Nanobody designs against an Arthrobacter EthD domain-containing protein

The target was an EthD domain-containing protein from an unclassified Arthrobacter, possibly a single domain of it, with this sequence: MPTSIYFVQTNAVGGEDEEFNHWYDNVHLPEILQIPGFVAAQRFEFDAEATTAPAPDYRYVAVYEVEGSGAEAAAALRRAIPLLQMSETLDASRSLVLYKAITDRIVAP

Starting nanobody (numbered sequentially along the chain, as is the target): QVQLVESGGGLVQAGGSLRLSCAASGSIASYEGLGWYRQAPGKQRELVAAITSDGYILYADSVKGRFTLSRDNAKNTVYLQMNSLKPEDTAVYYCNVKKGREYWGQGTQVTVSS

Predicted structure:
């Protein structure tokens, strides 16, 4: 049961989506999940065919589930950054935000 | 320009131990990060164990409790003590440091036979 999520919005450098997604899925996600407090992750892509909403500023979203203290997980992530294998296909324009849980998980009956 | 020389690799039977060393040409106390990564044939290079300048250590889950990272600042050397080795640990092990930019050693082969 997560206590927080990291909500990460990203783009690939133009024309680099295939290499960007390969790195993210096979290198980056596994490394983030080695950091204390990070227990699960799922990635999402904007679904232009399923919506009439305007295209967002970011094509990709990663949701990381955090257990325990969100503040401690944030500090651990910040300290671990020099140890991560980063890709030049990750666009510099990105958003990384921690949200704390304000309900229990509610499921449809 | 940082130069890195790995040593200590070799062939060992499962359950055995090896100690890898990486000697750096500069002072390792100032490096933003330093440690070990490995790559098996056909796989992506993965983190094994690494330490930041302020002493934060990250281990891959697959090696926790079996591998120990340490450093000797006076000798500008980082070590990886590998115990309870498994065939899955077979890979080329690379020393890596970050000092403004990233530097890699040439790698040392570790082969664990069953």
């Amino acid at each position: 049961m997560p206590t927080s999520i990291y909500f990460v919005q990203t783009n690939a450098v133009g024309g680099e989506d295939e290499e960007f997604n390969h790195w993210y899925d096979n290198v980056h996600l596994p490394e983030i999940l080695q950091i204390p407090g990070f227990v699960a992750a799922q990635r999402f892509e904007f679904d232009a065919e399923a919506t009439t909403a305007p295209a967002p500023d970011y094509r990709y979203v990663a949701v990381y589930e955090v257990e325990g203290s969100g503040a401690e997980a944030a500090a651990a992530l910040r300290r671990a950054i020099p140890l991560l294998q980063m890709s030049e296909t990750l666009d510099a324009s990105r958003s990384l935000v921690l949200y704390k849980a304000i309900t229990d998980r509610i499921v449809a009956p | 320009q940082v130069q890195l020389v790995e040593s200590g690799g070799g062939l060992v039977q499962a359950g055995g131990s090896l100690r890898l060393s990486c000697a750096a040409s500069g002072s390792i106390a100032s490096y933003e990060g330093l440690g070990w990564y490995r790559q098996a044939p056909g796989k992506q290079r993965e983190l094994v164990a690494a330490i930041t300048s302020d002493g934060y250590i990250l281990y891959a889950d697959s090696v926790k409790g079996r591998f120990t990272l340490s450093r000797d600042n006076a000798k500008n050397t980082v070590y990886l003590q590998m115990n309870s080795l498994k065939p899955e640990d077979t890979a080329v092990y690379y020393c890596n440091v970050k000092k403004g930019r990233e530097y890699w050693g040439q790698g040392t082969q570790v082969t664990v036979s069953s």

All structures and binding outcomes here came from prediction, and none was measured.

The first design carried E32D in CDR1 of the nanobody, and predicted binding was about the same. The binder's Glu32 had only grazed the target's Pro82, and Asp32 did likewise. Aspartate keeps the negative charge on a side chain one carbon shorter, a difference that probably mattered little at the fringe of the interface. The starting sequence remained the working design.

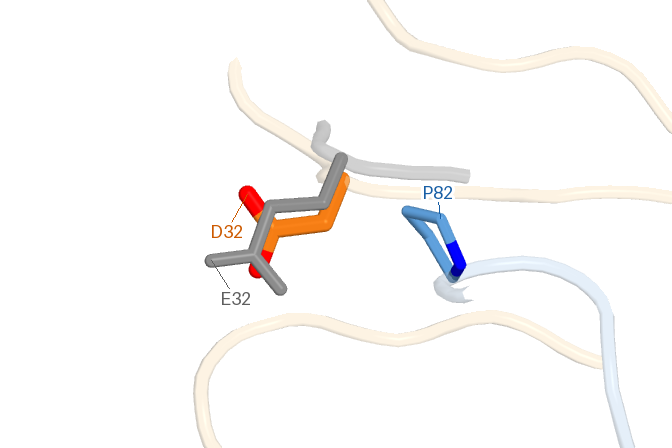
E32D beside the target's Pro82, with the old side chain in gray, the new one in orange and target residues in blue. Dashes in these pictures mark polar contacts in a single prediction; some don't hold up in repeat predictions, and the text doesn't count them.

With D54Y in CDR2, predicted binding was far weaker. The binder's Asp54 had formed a salt bridge with the target's Arg79, whereas the tyrosine design could not be placed on the target with confidence. The replacement both removed a charge and put a large aromatic ring in a short loop. The bulk may have been hard to accommodate, but without a reliable structure the cause stayed uncertain. Asp54 was retained.

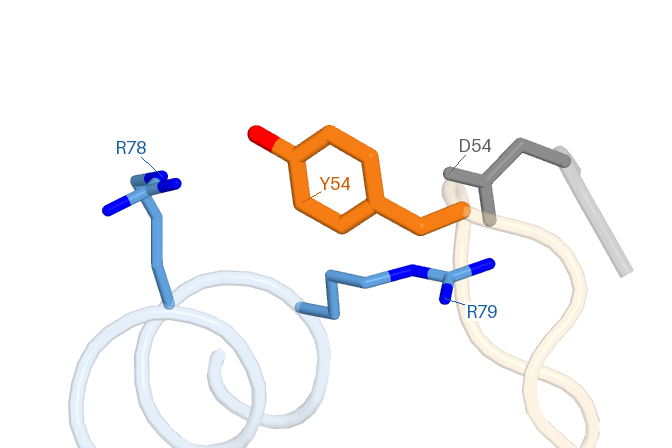
D54Y laid onto the earlier design's pose, near the target's Arg78 and Arg79.

Predicted affinity increased with Y56W, also in CDR2. The binder's Tyr56 had rested against Arg79 and Ala80 of the target. Trp56 kept those contacts and extended to the target's Pro36, Ala76 and Leu83. Proline, alanine, leucine and the hydrocarbon stem of arginine together offer a largely nonpolar surface, and the broader indole ring probably covered it more completely than tyrosine could. This became the working design.

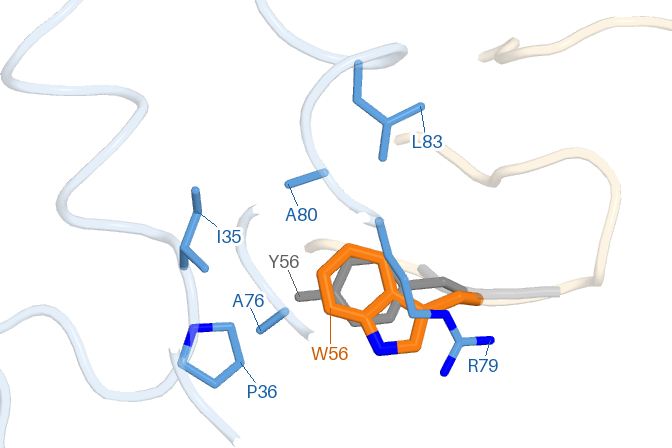
Y56W among the target's Ile35, Pro36, Ala76, Arg79, Ala80 and Leu83.

G33W, in CDR1, made the nanobody far less likely to bind, by the model. The binder's Gly33 had lain just within reach of the target's Pro82 and Leu83, and with tryptophan there the prediction settled on no reliable complex. Glycine has no side chain, so it can let two surfaces approach closely. A large ring presumably found no room in that gap, and the replacement was dropped.

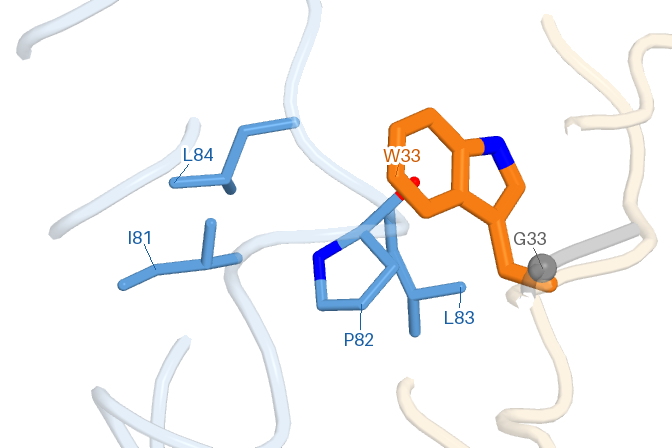
G33W laid onto the earlier design's pose, with the target's Ile81, Pro82, Leu83 and Leu84.

The design with E102A in CDR3 was superior by the score. The binder's Glu102 had made only marginal contact with the target's Leu84, and Ala102 had no consistent contact at all, so no new interaction accounted for the gain. One possibility is that a carboxylate was unwelcome near this nonpolar part of the target, since charged groups are costly to shield from water. Ala102 joined Trp56 in the working design.

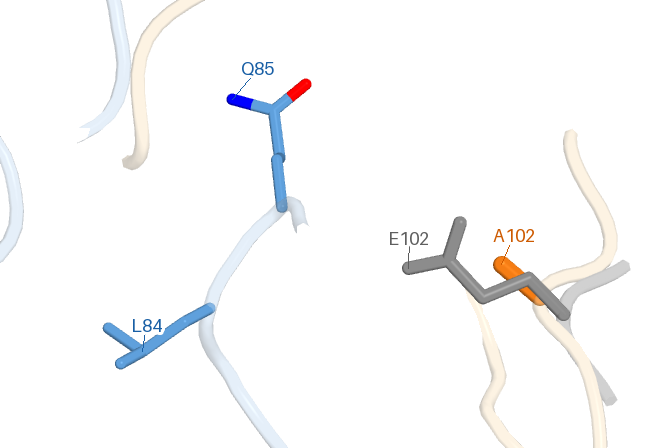
E102A near the target's Leu84 and Gln85.

A102D, at the same position, weakened predicted binding. Neither the binder's Ala102 nor Asp102 touched the target consistently, which left the contacts silent on the cause. Both acidic residues had now fared worse than alanine, suggesting that negative charge was unfavorable here, whether through longer-range electrostatics or an effect on the CDR3 loop itself. The working design kept alanine.

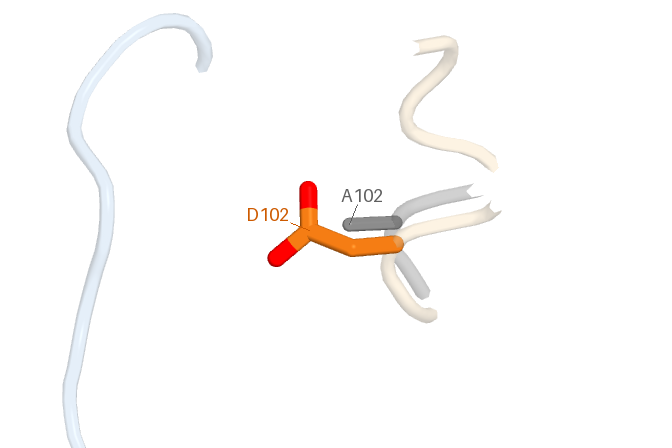
A102D, with no target residue close enough to be drawn.

T52S in CDR2 left predicted affinity essentially unchanged. The binder's Thr52 had sat against the target's Leu83, while Ser52, lacking the methyl group, only brushed Leu83 and Arg79. Elsewhere, the binder's Gln44 lost its contact with the target's His22. Apparently neither that contact nor the threonine's packing contributed much, and the replacement was not carried forward.

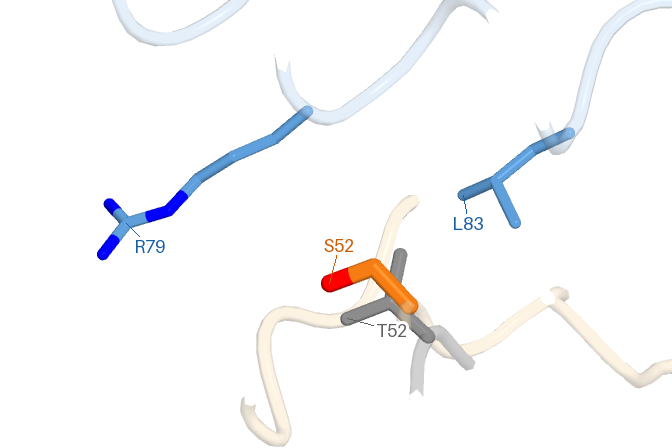
T52S next to the target's Arg79 and Leu83.

Predicted affinity decreased sharply with W56E. The binder's Trp56 had covered Pro36, Ala76, Arg79, Ala80 and Leu83 of the target, and the glutamate design yielded no trustworthy binding position. Glutamate could in principle pair with the target's Arg79, but it offers little surface to the nonpolar residues around it. Taken with the tyrosine result, this suggested that the site favored broad aromatic coverage over a complementary charge. Trp56 stayed.

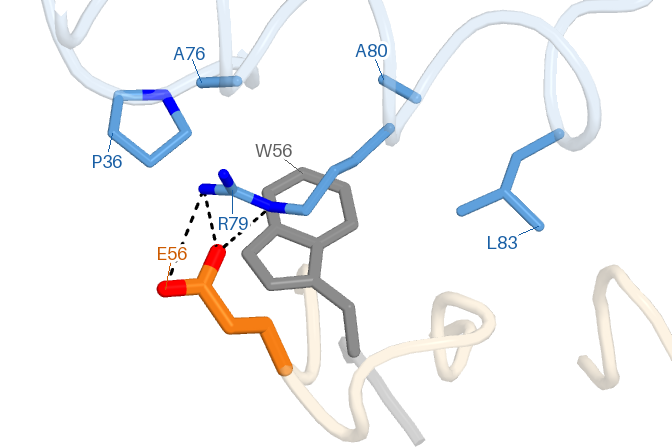
W56E with the target's Pro36, Ala76, Arg79, Ala80 and Leu83.

The K98D design, a charge reversal in CDR3, was inferior by the score. In the working design the binder's Lys98 had lightly touched the target's Ile81, Pro82 and Leu84, while Asp98 retained only a slight contact with Pro82. New packing appeared elsewhere, of the binder's Glu32 on the target's Pro82 and the binder's Leu47 on the target's Leu83, without making up the difference. This stretch of the target closes a helix, where exposed backbone carbonyls tend to suit a positive group. A long lysine was therefore plausibly a better match than a short acid, and it was kept.

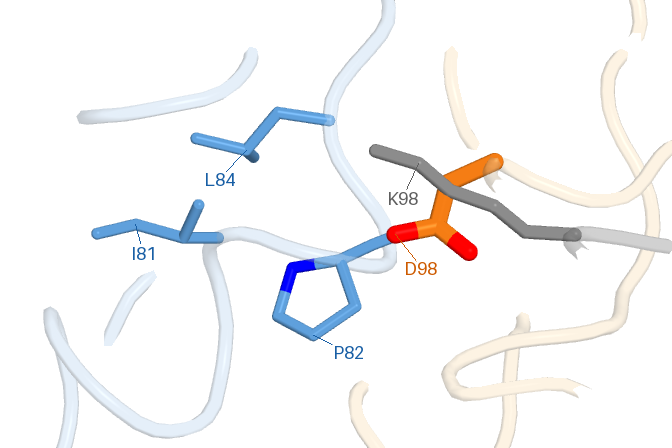
K98D near the target's Ile81, Pro82 and Leu84.

D54E made no appreciable difference to predicted binding. The salt bridge from the binder's Asp54 to the target's Arg79 gave way to a glancing contact from the longer Glu54. That bridge thus seemed dispensable, at least while an acid remained nearby, and its loss alone was unlikely to explain the earlier tyrosine result. The working design continued with aspartate.

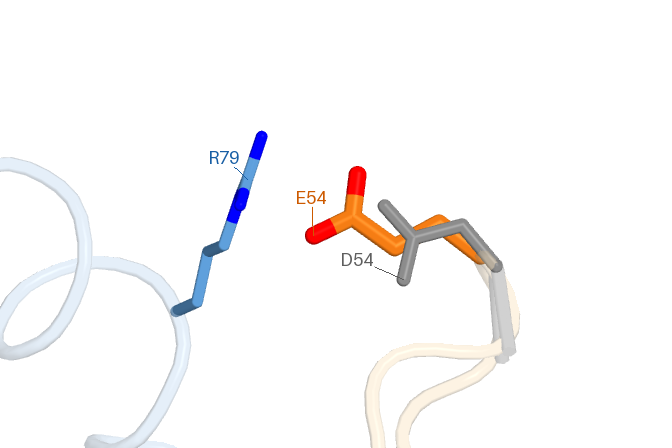
D54E beside the target's Arg79.

With G33L, the nanobody was much less likely to bind, by the model. The binder's Gly33 had been in faint contact with the target's Leu83, and the leucine design had no dependable predicted arrangement on the target. Although leucine would be a chemical match for that neighbor, it fared as tryptophan had. The likely reading was a shortage of space, either at the interface or within the nanobody's own loops. Gly33 was left in place.

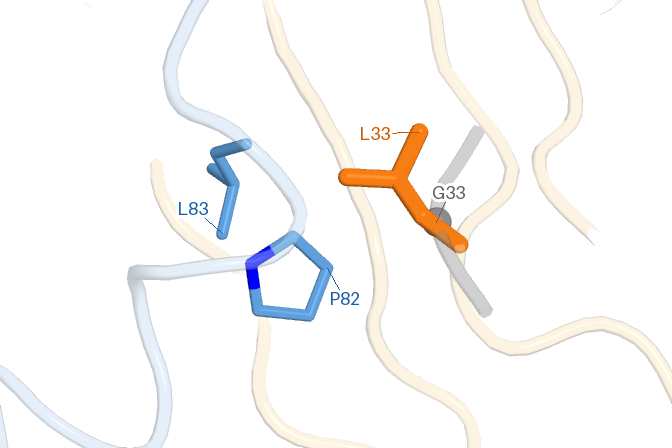
G33L with the target's Pro82 and Leu83.

A50L, at the start of CDR2, caused a large decrease in predicted affinity. The binder's Ala50 and Leu50 each packed against the target's Leu83. In the leucine design the binder's Lys98 also gained packing on Leu83 and a hydrogen bond to its backbone, but the binder's Trp56 lost touch with the target's Pro36. These shifts suggested that the larger side chain crowded the space occupied by Leu83 and altered how the two proteins sat together. The replacement was discarded.

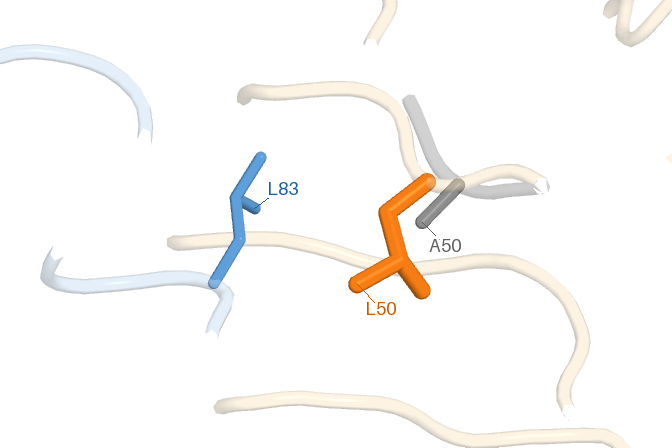
A50L against the target's Leu83.

The I51L design was about level with the working design by the score. The binder's Ile51 and Leu51 both made only passing contact with the target's Leu83. This CDR2 position usually points into the body of a nanobody, so an exchange between aliphatic residues of equal size probably left the binding surface much as it was. Isoleucine was retained.

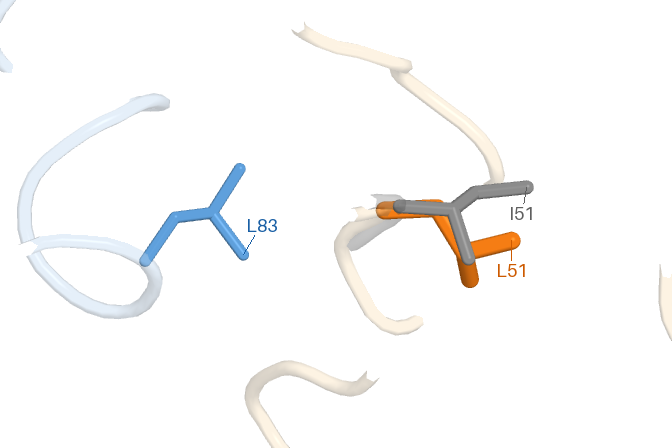
I51L near the target's Leu83.

Predicted binding was weaker with I51F. The binder's Phe51 skimmed the target's Leu83 just as isoleucine had, but packing was lost in other places: the binder's Gln44 parted from the target's Asn26, its Leu47 from the target's Glu31, and its Trp56 from the target's Leu83. Because leucine had been tolerated, the larger, rigid ring may have disturbed the nanobody's interior enough to shift its binding face. The working design did not change.

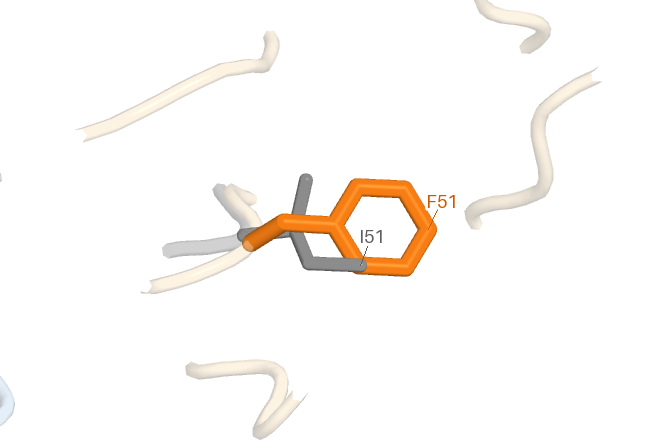
I51F, with no target residue near enough to be shown.

T52N increased predicted affinity. Where the binder's Thr52 had packed against the target's Leu83, Asn52 formed a hydrogen bond to the backbone of the target's Arg79. The binder's Leu47 gained packing on Leu83, and the salt bridge between the binder's Asp54 and Arg79 disappeared. The asparagine amide reaches farther than the hydroxyl of threonine or serine, which may explain why it alone made the backbone bond. That bond and the new leucine contact seemed to outweigh the lost ones. Asn52 entered the working design.

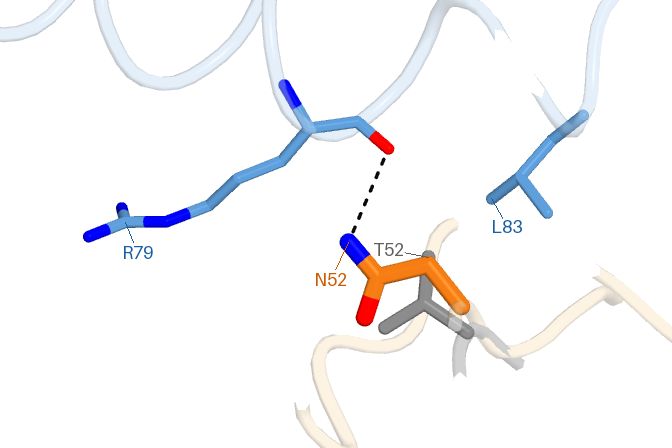
T52N with the target's Arg79 and Leu83.

With G33S, predicted binding stayed much as it was. The binder's Gly33 had scarcely reached the target's Leu83, whereas Ser33 packed against the target's Pro82 and hydrogen-bonded to its backbone. The binder's Leu58 also gained contact with Leu83, and its Lys98 bonded to the backbone of the target's Leu84. Serine was evidently small enough to fit where leucine and tryptophan had not, although the contacts did not explain why the added interactions brought no gain. It was not adopted.

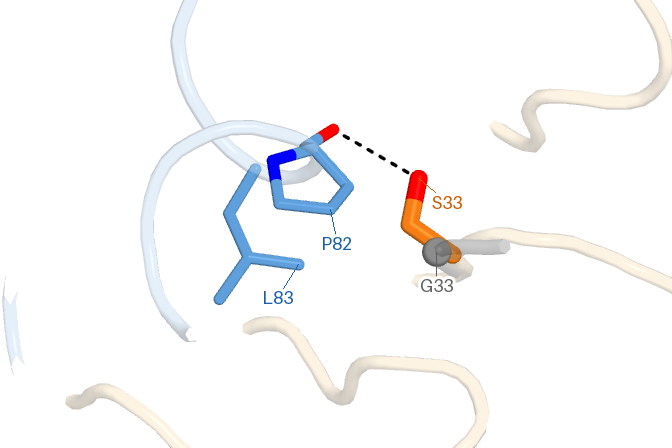
G33S beside the target's Pro82 and Leu83.

The best design overall combined Y56W, E102A and T52N. It was far superior to the starting nanobody by the score, and its interface was predicted with confidence.

Final sequence: QVQLVESGGGLVQAGGSLRLSCAASGSIASYEGLGWYRQAPGKQRELVAAINSDGWILYADSVKGRFTLSRDNAKNTVYLQMNSLKPEDTAVYYCNVKKGRAYWGQGTQVTVSS

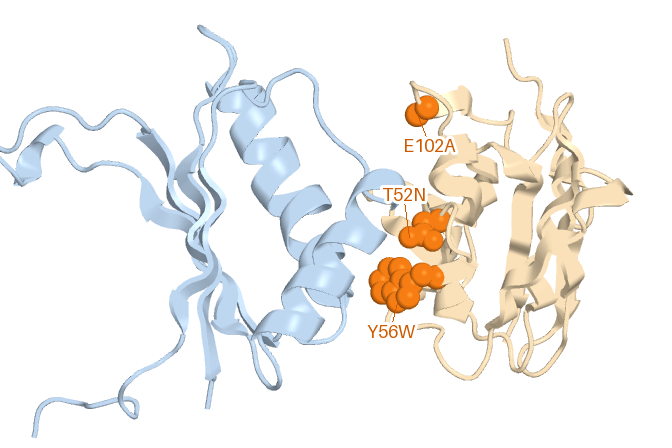
The final complex, with the target in pale blue, the nanobody in pale orange and the side chains that differ from the start as orange spheres.

The predictions favored a binder that covered the nonpolar surface around the target's Leu83 and hydrogen-bonded to the neighboring backbone. In the final nanobody, Trp56 spanned the target's Pro36, Ala76, Arg79, Ala80 and Leu83, while the binder's Leu47 and Ala50 also packed on Leu83. The binder's Asn52, Lys98 and Tyr37 bonded to the target backbone at Arg79, Pro82 and Leu83, respectively. Other contacts, never tested by replacement, completed the interface: the binder's Arg45, Tyr37 and Trp104 met the target's Gln85, its Gln44 met the target's Asn26 and Val27, its Leu47 met the target's Glu31, and its Leu58 and Asp61 met the target's Gln34, with Leu58 also reaching the target's Ile35.

On the binder, the model preferred a large aromatic at position 56, asparagine at 52, lysine at 98 and alanine at 102. It favored keeping position 50 as small as alanine, position 33 as glycine or serine, and position 51 aliphatic. Either acid served at 32 and 54, and the salt bridge to the target's Arg79 appeared optional. The choices to avoid, according to the predictions, were bulky side chains at 33 and 50, aromatic rings at 51 and 54, and negative charge at 56, 98 and 102.